Fitting an antibody to an acyl carrier protein

The target was an acyl carrier protein from Corynebacterium: MANDTTGISESAKQKLAAAMGGNAAQTSDAKAPESTEERVVSIVEDATGISREEISPKSSLDEDLSVDSLTLVDIAVRLEEEFNVEIEDEAINKIATVGQLVKLVEMRIS

The starting binder was an antibody Fv: VH: EVQLVESGGGLIQPGGSLRLSCAASGLTLSDYLMSWVRQAPGKGLEWVSVLRRDGNTYYAGSVKGRFTISRDNSKNTLYLQMNSLRAEDTAVYYCARIFYGSSMDVWGQGTTVTVSS VL: DIQMTQSPSSLSASVGDRVTITCRASQSIKDKLNWYQQKPGKAPKLLIYAADYLQSGVPSRFSGSGSGTDFTLTISSLQPEDFATYYCQQYNNRKSWTFGPGTKVDIK

Predicted structure:
């Protein structure tokens, strides 16, 4: 299996996403829509750098995940974009744990 | 829907080798920790192995050195290579997705391995 | 290695009874404990994670409690479909993961 983008291991390998090797058909058919929990946890992982298997509903945003005020705003904005909802500063500032964050989002998309 | 389907079980003599497969649909295996769990007839659940997203692997002491967990991302399939099989390895083998809270929230229906002379 | 025990190993109960199952770890695992239900011939099903969070689709008669070394699964009013074996499982040890031996709940 020669790579069809000879030189993929470098910039040429970033041809159109670079990750290929893969066929679009295989990629597009392999994944069901993620649950709300999966999508929220992914945003928290991306914002904090803490791997999803180390995150639990009891993880404290402040104490366990080191989420400061700037990061919390970043998470809120990303959640608003991901779910097409509004999250007021008052609501997000009351959130202490990842589980509470998931519940807040679930309430707003219903 | 998210689904895991195990295959490759069967009857094998002690000392033999067998490779189990777990085909995933509706999820990308490389996005999750994946695990094998086994259950001997009439017995409880026993964790066997985990493959982390970064490729690191861990094994229960009872199988370490004999079993190897791996995945093939192009086939979206998890494997368990079992060598030097023993009678006590006789069990139903499940694959499971590990997610949030390190919980096994998706399981296959299992494949049966019987090690008998 | 963290050893897990469960008590009782089996019990018989009537529909409507309150059932309590305990799980004990040999050292603190904080809140890093899951509960699974398994019916004969079926794969396990996640009930509770992080000690007391109910998995989606699981009836509210199931609840979990505890932290540290002692954990409890409670079924507030046992139903016919709850006759199964229940397993706890710890995940605080990132290199060695362990299930409890199970508790079988039978109809009386």
């Amino acid at each position: 299996m020669a790579n069809d983008t000879t030189g993929i291991s470098e910039s040429a390998k970033q041809k159109l996403a670079a990750a290929m090797g893969g066929n679009a058909a295989q990629t597009s058919d392999a994944k069901a829509p993620e649950s709300t929990e999966e999508r929220v946890v992914s945003i928290v992982e991306d914002a904090t750098g803490i791997s999803r298997e180390e995150i639990s509903p009891k993880s404290s945003l402040d104490e366990d995940l080191s989420v400061d005020s700037l990061t919390l705003v970043d998470i809120a904005v990303r959640l608003e974009e991901e779910f097409n909802v509004e999250i007021e500063d008052e609501a997000i500032n009351k959130i202490a744990t990842v589980g509470q964050l998931v519940k807040l989002v679930e309430m707003r998309i219903s | 829907e998210v689904q895991l389907v195990e295959s490759g079980g069967g009857l094998i003599q002690p000392g033999g080798s067998l490779r189990l497969s777990c085909a995933a649909s509706g999820l990308t295996l490389s996005d999750y920790l994946m695990s094998w769990v086994r259950q001997a007839p009439g017995k409880g659940l026993e964790w066997v192995s985990v493959l982390r997203r970064d490729g690191n692997t861990y094994y229960a002491g009872s199988v370490k050195g004999r079993f190897t967990i791996s995945r093939d991302n192009s086939k979206n399939t998890l494997y368990l290579q079992m060598n030097s099989l023993r009678a006590e390895d006789t069990a139903v083998y499940y694959c499971a997705r590990i997610f949030y809270g390190s919980s096994m929230d998706v399981w296959g229906q299992g494949t049966t391995v019987t090690v008998s002379s | 290695d963290i050893q897990m025990t469960q008590s009782p190993s089996s019990l018989s109960a009537s529909v409507g009874d309150r059932v309590t199952i305990t799980c004990r770890a040999s050292q603190s695992i904080k809140d890093k404990l899951n509960w699974y239900q398994q019916k004969p011939g079926k794969a396990p099903k996640l009930l509770i994670y992080a000690a007391d969070y109910l998995q989606s689709g699981v009836p509210s008669r199931f609840s979990g409690s505890g932290s540290g070394t002692d954990f409890t699964l409670t079924i507030s009013s046992l139903q016919p479909e709850d006759f199964a074996t229940y397993y706890c499982q710890q995940y605080n040890n990132r290199k060695s993961w362990t299930f409890g031996p199970g508790t079988k709940v039978d109809i009386k």

The site was a largely acidic patch. A helix presented E37, E38, V41 and E45, and the neighboring loop ran from R52 through E53, E54, I55, S56 and P57 to K58. The antibody's CDR-H3 loop lay across both, with charged residues from the heavy and light chains around it. Binder residues are marked HC or LC and numbered sequentially along each chain, and unmarked residues belong to the target.

All the structures and binding outcomes here were computed, and none was measured. A script chose the changes, and each mutant was made from and compared with the best design so far, called the parent.

The first mutant was HC L27Y/G101K. HC L27, in CDR-H1, only grazed A32, while HC G101, in CDR-H3, made a backbone-to-backbone hydrogen bond with I55. With these changes introduced, the predicted verdict for binding was severe impairment. The mutant had no reliable pose, so its new contacts could not be read. The lysine may have put a positive charge too near K58, though the tyrosine could also have contributed.

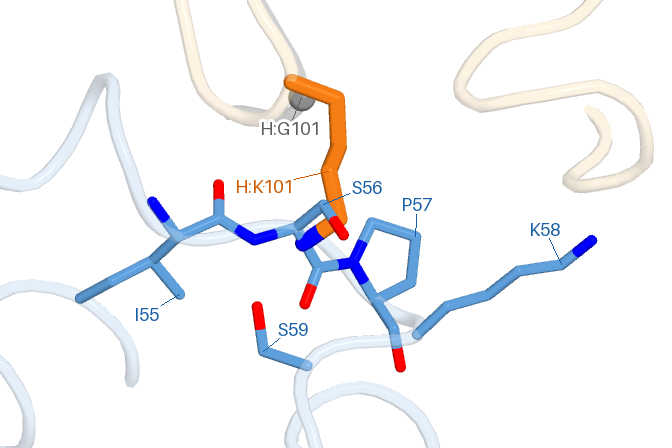
HC G101K is overlaid on the parent's pose beside I55 through S59, with the old side chain in gray, the new one in orange and target residues in blue. Dashes in these pictures mark polar contacts in a single prediction; only those that persist from model to model count as bonds in the text.

HC R53V/G101R changed the same glycine along with a CDR-H2 arginine, which formed a salt bridge with E45 but also sat near the like-charged R52. What this mutant did to modelled binding, relative to the parent, was reduce it sharply. No convincing complex emerged. Valine could not replace the bridge to E45, and arginine again brought a positive charge toward K58, so either change might have been responsible.

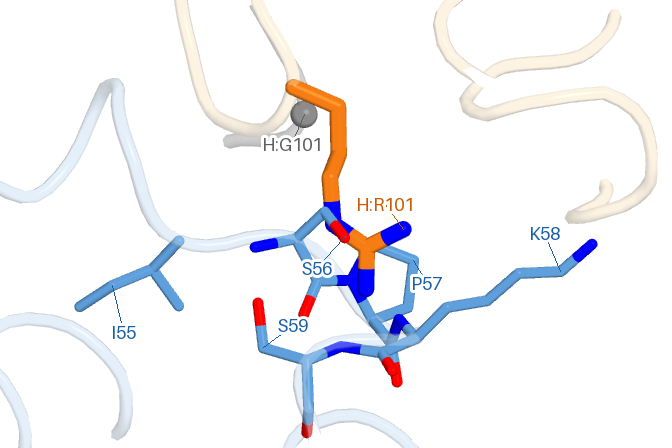
HC G101R is overlaid on the parent's pose next to I55, S56, P57, K58 and S59.

Next came HC F99I with LC A50V. HC F99, in CDR-H3, rested against E37 and E38, and LC A50, in CDR-L2, lay on P57 and made a backbone hydrogen bond to K58. After these changes, the complex was expected to form less readily, and its pose was uncertain. Isoleucine lacks the flat face that phenylalanine can lay along a helix, and valine may have crowded a spot that suited alanine.

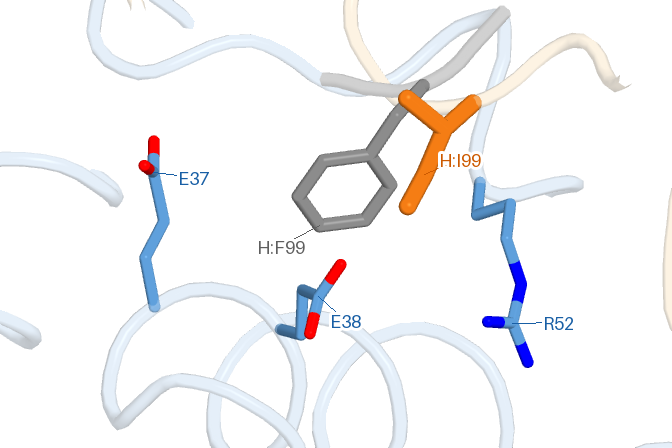
HC F99I is shown with E37, E38 and R52.

HC R97Q/S102R moved a positive charge along CDR-H3. HC R97 had formed a salt bridge with E38, and HC S102 had hydrogen-bonded to the backbone of E53. The mutant was predicted to leave the antibody far less able to bind, and it could not be placed with confidence. Net charge was unchanged, which suggests that placement mattered: E38 may have needed its partner, or arginine may have been too big for the serine's position.

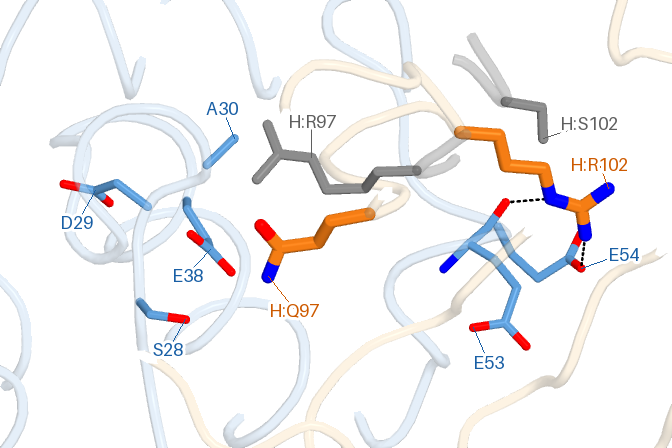
HC R97Q/S102R is shown with S28, D29, A30, E38, E53 and E54.

HC S102L with LC A50L put leucines in place of the serine at the E53 backbone and the alanine against P57 and K58. As a result, computed affinity fell steeply, and no dependable pose was found. Both small residues sat close to the target's backbone, so crowding was a plausible cause. Because they changed together, the blame could not be divided.

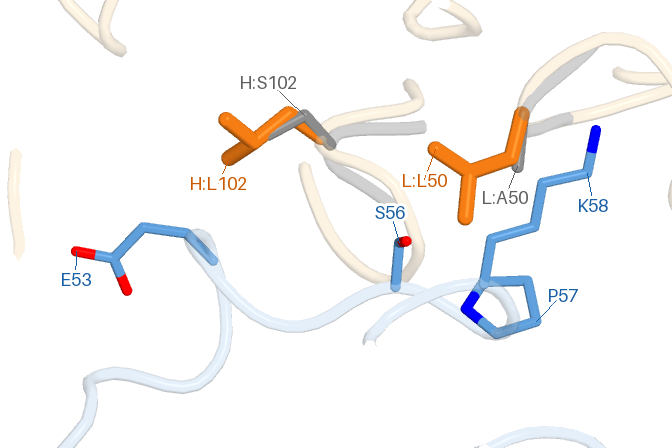
HC S102L and LC A50L are overlaid on the parent's pose near E53, S56, P57 and K58.

HC R53K/Y100R altered the arginine paired with E45 and a central CDR-H3 tyrosine, which nestled against V41, I55, S56, P57 and V98. Swapped into the parent, the pair badly impaired predicted binding, leaving the pose unresolved. Lysine kept the charge at HC 53, whereas arginine at HC 100 replaced a ring with a charged chain in a mostly nonpolar spot. That made the tyrosine change the likelier culprit, although it was not tested alone.

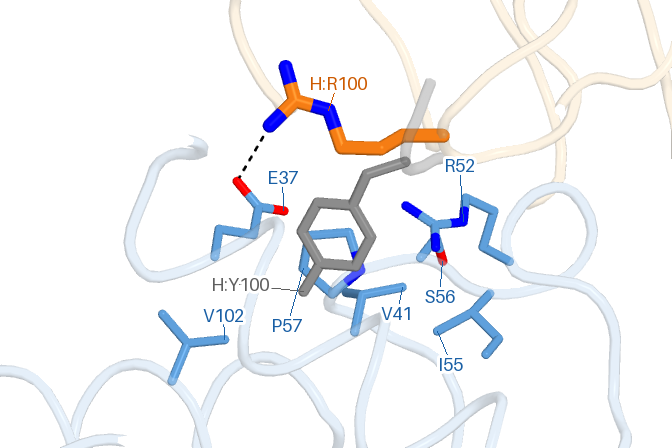
HC Y100R is shown among E37, V41, R52, I55, S56, P57 and V102.

HC R52Y/G101L replaced a CDR-H2 arginine that formed salt bridges with E53 and E54, along with the glycine bonded to the I55 backbone. The computed verdict for binding was a large improvement, and this mutant became the parent. HC Y52 lay against E53, and HC L101 covered S56 and P57. Nearby, HC R53 gained a hydrogen bond to S51, while HC Y100 gained one to E37 and leaned on R52 as it left V98. HC S102 lost its bond to the E53 backbone, and LC A50 came off P57.

Nonpolar packing seems to have more than repaid the lost polar contacts, though neither change could take the credit alone. HC 101 evidently had room for a side chain, so if that position hurt the lysine and arginine mutants, charge or shape was a better explanation than bulk.

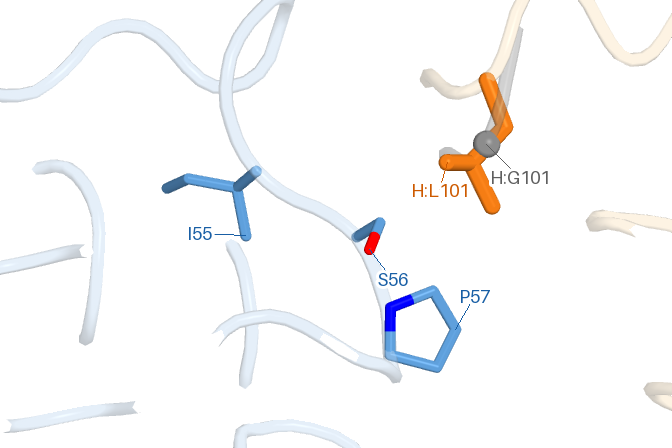
HC G101L is shown beside I55, S56 and P57, with the earlier binder overlaid on the mutant's pose.

HC F99E was a single change to the phenylalanine, which now touched E38, V41 and R52. Its effect on modelled binding, relative to the new parent, was a steep reduction, with no trustworthy pose. Glutamate might in principle have paired with R52, but it probably cost the packing on V41 and brought a negative charge up against E38.

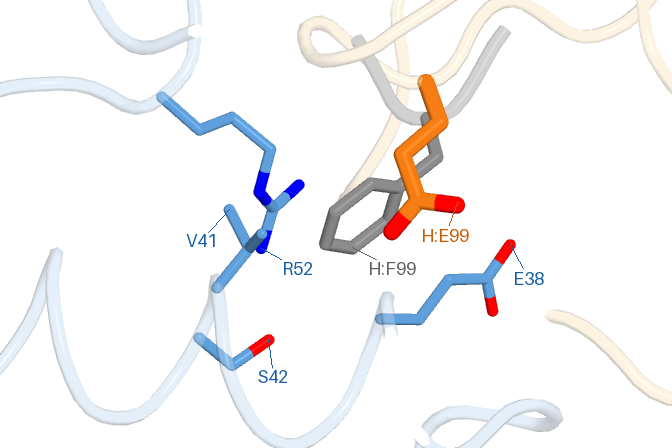
HC F99E is overlaid on the parent's pose near E38, V41, S42 and R52.

HC F99L exchanged the same ring, with its contacts to E38, V41 and R52, for a branched nonpolar side chain. The complex was predicted to form much less readily, and again no clear binding mode appeared. Since this change stood alone and added no charge, it suggested that hydrophobicity was not enough here. The size and flatness of the ring probably mattered.

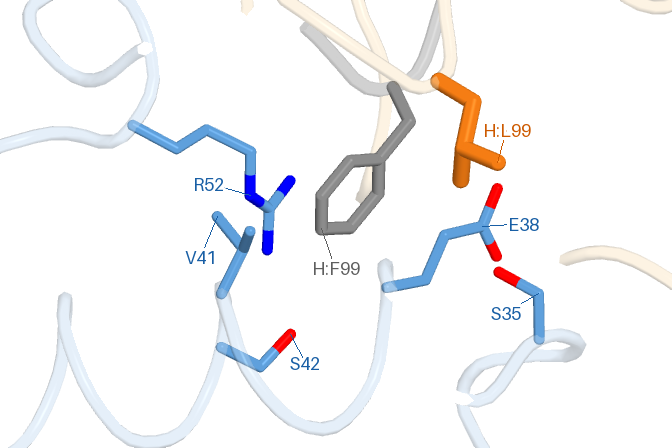
HC F99L is overlaid on the parent's pose near S35, E38, V41, S42 and R52.

The next mutant combined HC Y100F with LC D52K. The tyrosine hydrogen-bonded to E37 and sat against E37, V41, R52, I55 and P57, while the CDR-L2 aspartate formed a salt bridge with K58. This mutant was expected to be far less able to bind the target, and its placement was unreliable. Phenylalanine lacked the hydroxyl for E37, and lysine would have turned attraction to K58 into repulsion. Either could have accounted for the loss.

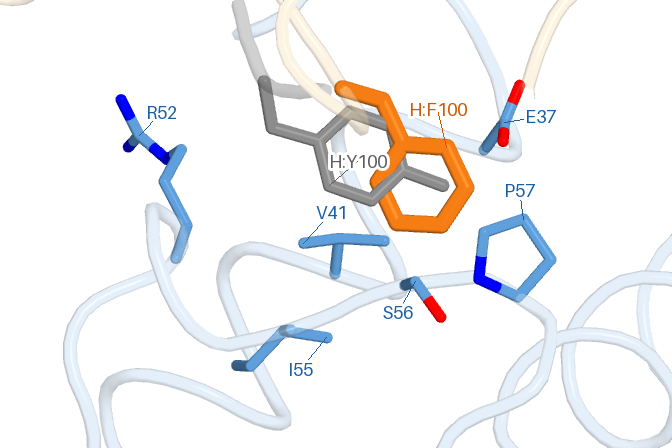
HC Y100F is overlaid on the parent's pose among E37, V41, R52, I55, S56 and P57.

HC D105N changed an aspartate at the base of CDR-H3 that sat close to the similarly negative E38. As a result, predicted affinity increased, and the mutant became the parent. HC N105 hydrogen-bonded to E38, and the pose shifted, bringing HC V2 onto P33, HC Y32 onto E34 and HC R97 into a hydrogen bond with the P33 backbone. Asparagine is about the size of aspartate but is neutral and can donate hydrogen bonds, so it probably turned a repulsion into an attraction without needing more room.

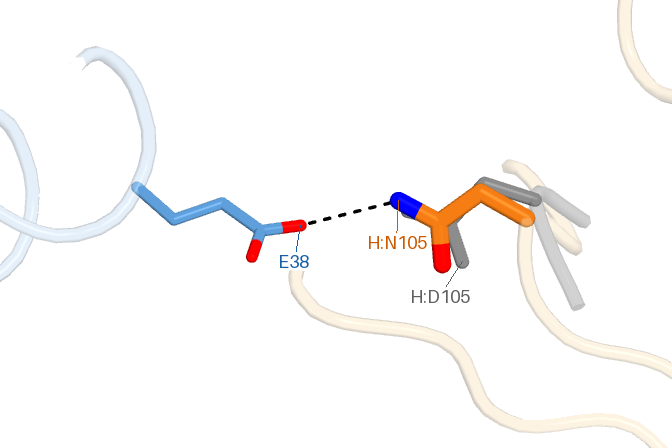
HC D105N is shown next to E38.

HC F99A was then paired with LC D31Y. By now the phenylalanine touched E34 as well as E38, V41 and R52, and the CDR-L1 aspartate lay against K58 in a salt bridge. Swapped into the parent, these changes greatly weakened computed binding, and no credible pose remained. Alanine presumably left a gap where the ring had been, in keeping with the other replacements there, while tyrosine withdrew a negative charge from K58.

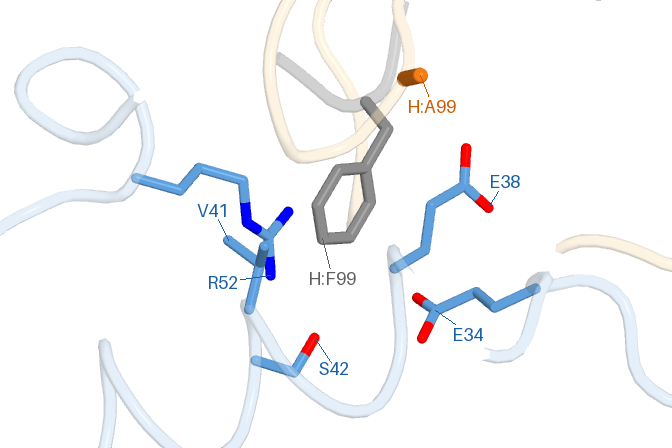
HC F99A is overlaid on the parent's pose near E34, E38, V41, S42 and R52.

HC F99L/Y100L replaced the neighboring CDR-H3 rings together. The phenylalanine lay across E34, E38, V41 and R52, and the tyrosine bonded to E37 while touching V41, R52, I55 and P57. The predicted verdict was heavy impairment of binding, with the complex poorly defined. HC F99L had already been very costly alone in an earlier parent, so this result said little about leucine at HC 100, although that residue could not have kept the hydroxyl's bond to E37.

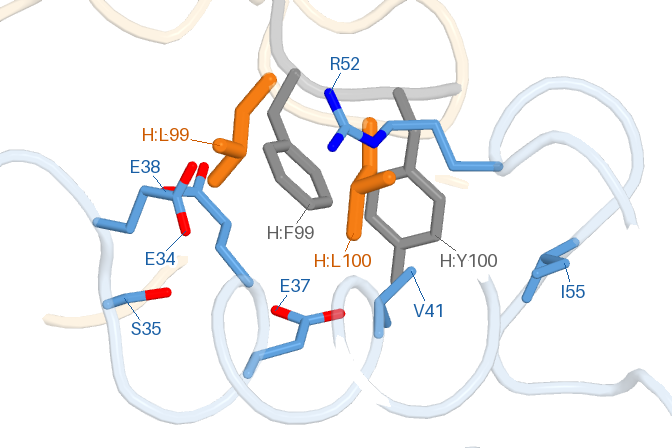
HC F99L/Y100L is overlaid on the parent's pose near E34, S35, E37, E38, V41, R52 and I55.

HC G26L/L33I made its changes in CDR-H1, where the glycine just brushed P33 and the leucine rested on E53. What this mutant did to predicted binding was essentially nothing, and the parent was kept. HC L26 made only glancing contact with A30, K31 and P33, and HC I33 still rested on E53, while HC R53 lost its hydrogen bond to S51. The new leucine probably sat too far out to matter, and isoleucine appeared to do much the same job as its isomer.

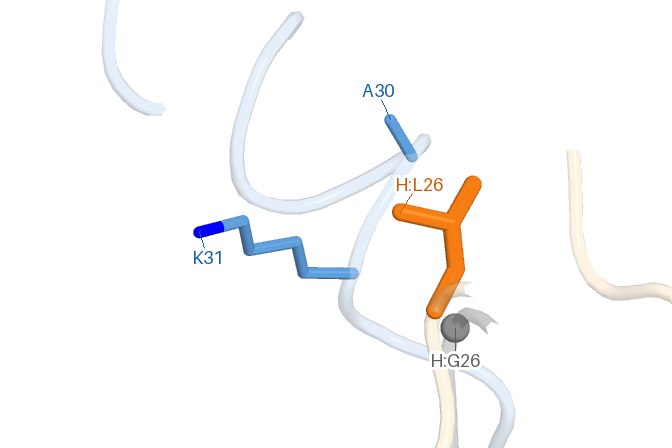
HC G26L is shown with A30 and K31.

HC S103A was combined with LC Y49K. The CDR-H3 serine had no consistent contact with the target, whereas the tyrosine, a framework residue just before CDR-L2, hydrogen-bonded to E37 and lay against E37 and P57. With these changes, the complex was expected to form more readily, and the mutant was carried forward. LC K49 formed a salt bridge with E37, and LC Y53 gained contact with E37 while losing it with K58. The new charge pair was the more obvious explanation, but HC A103, though still without a lasting target contact, could have helped indirectly.

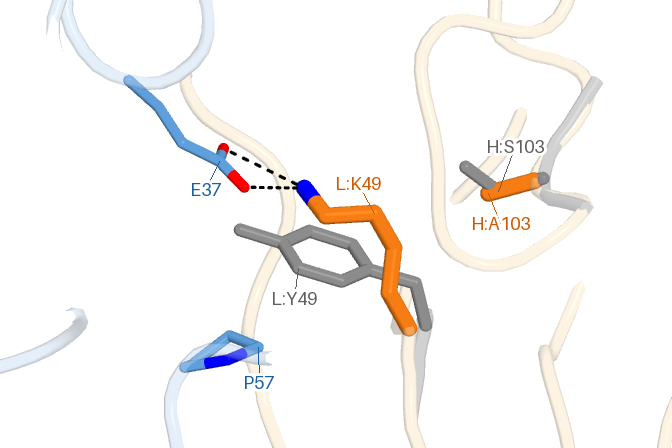
LC Y49K and HC S103A are shown with E37 and P57.

That mutant was the best design overall. It carried HC R52Y/G101L/S103A/D105N and LC Y49K, had a confidently modelled interface, and was predicted to bind far better than the starting antibody.

Its sequence was: VH: EVQLVESGGGLIQPGGSLRLSCAASGLTLSDYLMSWVRQAPGKGLEWVSVLYRDGNTYYAGSVKGRFTISRDNSKNTLYLQMNSLRAEDTAVYYCARIFYLSAMNVWGQGTTVTVSS VL: DIQMTQSPSSLSASVGDRVTITCRASQSIKDKLNWYQQKPGKAPKLLIKAADYLQSGVPSRFSGSGSGTDFTLTISSLQPEDFATYYCQQYNNRKSWTFGPGTKVDIK

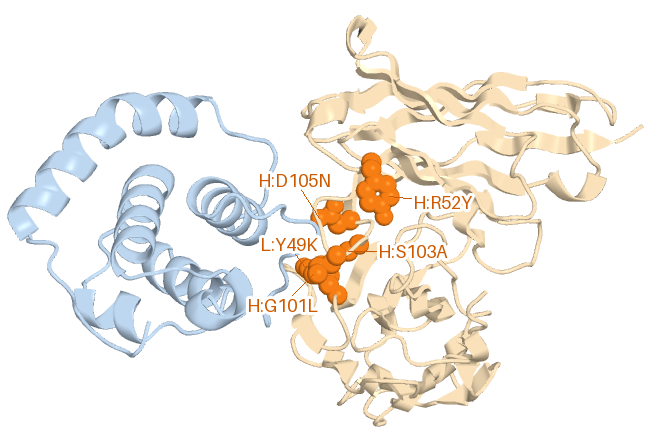
The whole final complex is shown with the target in pale blue, the binder in pale orange and the side chains that differ from the start as orange spheres.

For this target, the predictions favored an aromatic center. HC F99 lay along the helix at E38, V41 and S42, and HC Y100 reached from V41 to I55 and P57 while hydrogen-bonding to E37. Every mutant that replaced either ring lost ground, with the firmest evidence at HC 99, where changes were tested alone. Beside them, the predictions favored leucine at HC 101 over S56 and P57, together with tyrosine at HC 52 against E53.

Around that center, they favored side chains matched to the local charge: HC R97 and a neutral HC N105 for E38, LC K49 for E37, HC R53 for E45 and E53, and LC D31 and LC D52 for K58. Of these, only the asparagine was tested in isolation. The changes to avoid, on the same computed evidence, were losing the ring at HC 99 or placing an acid beside E38 and, more tentatively, putting a positive charge at HC 100, HC 101 or LC 52, or adding bulk at HC 102 or LC 50.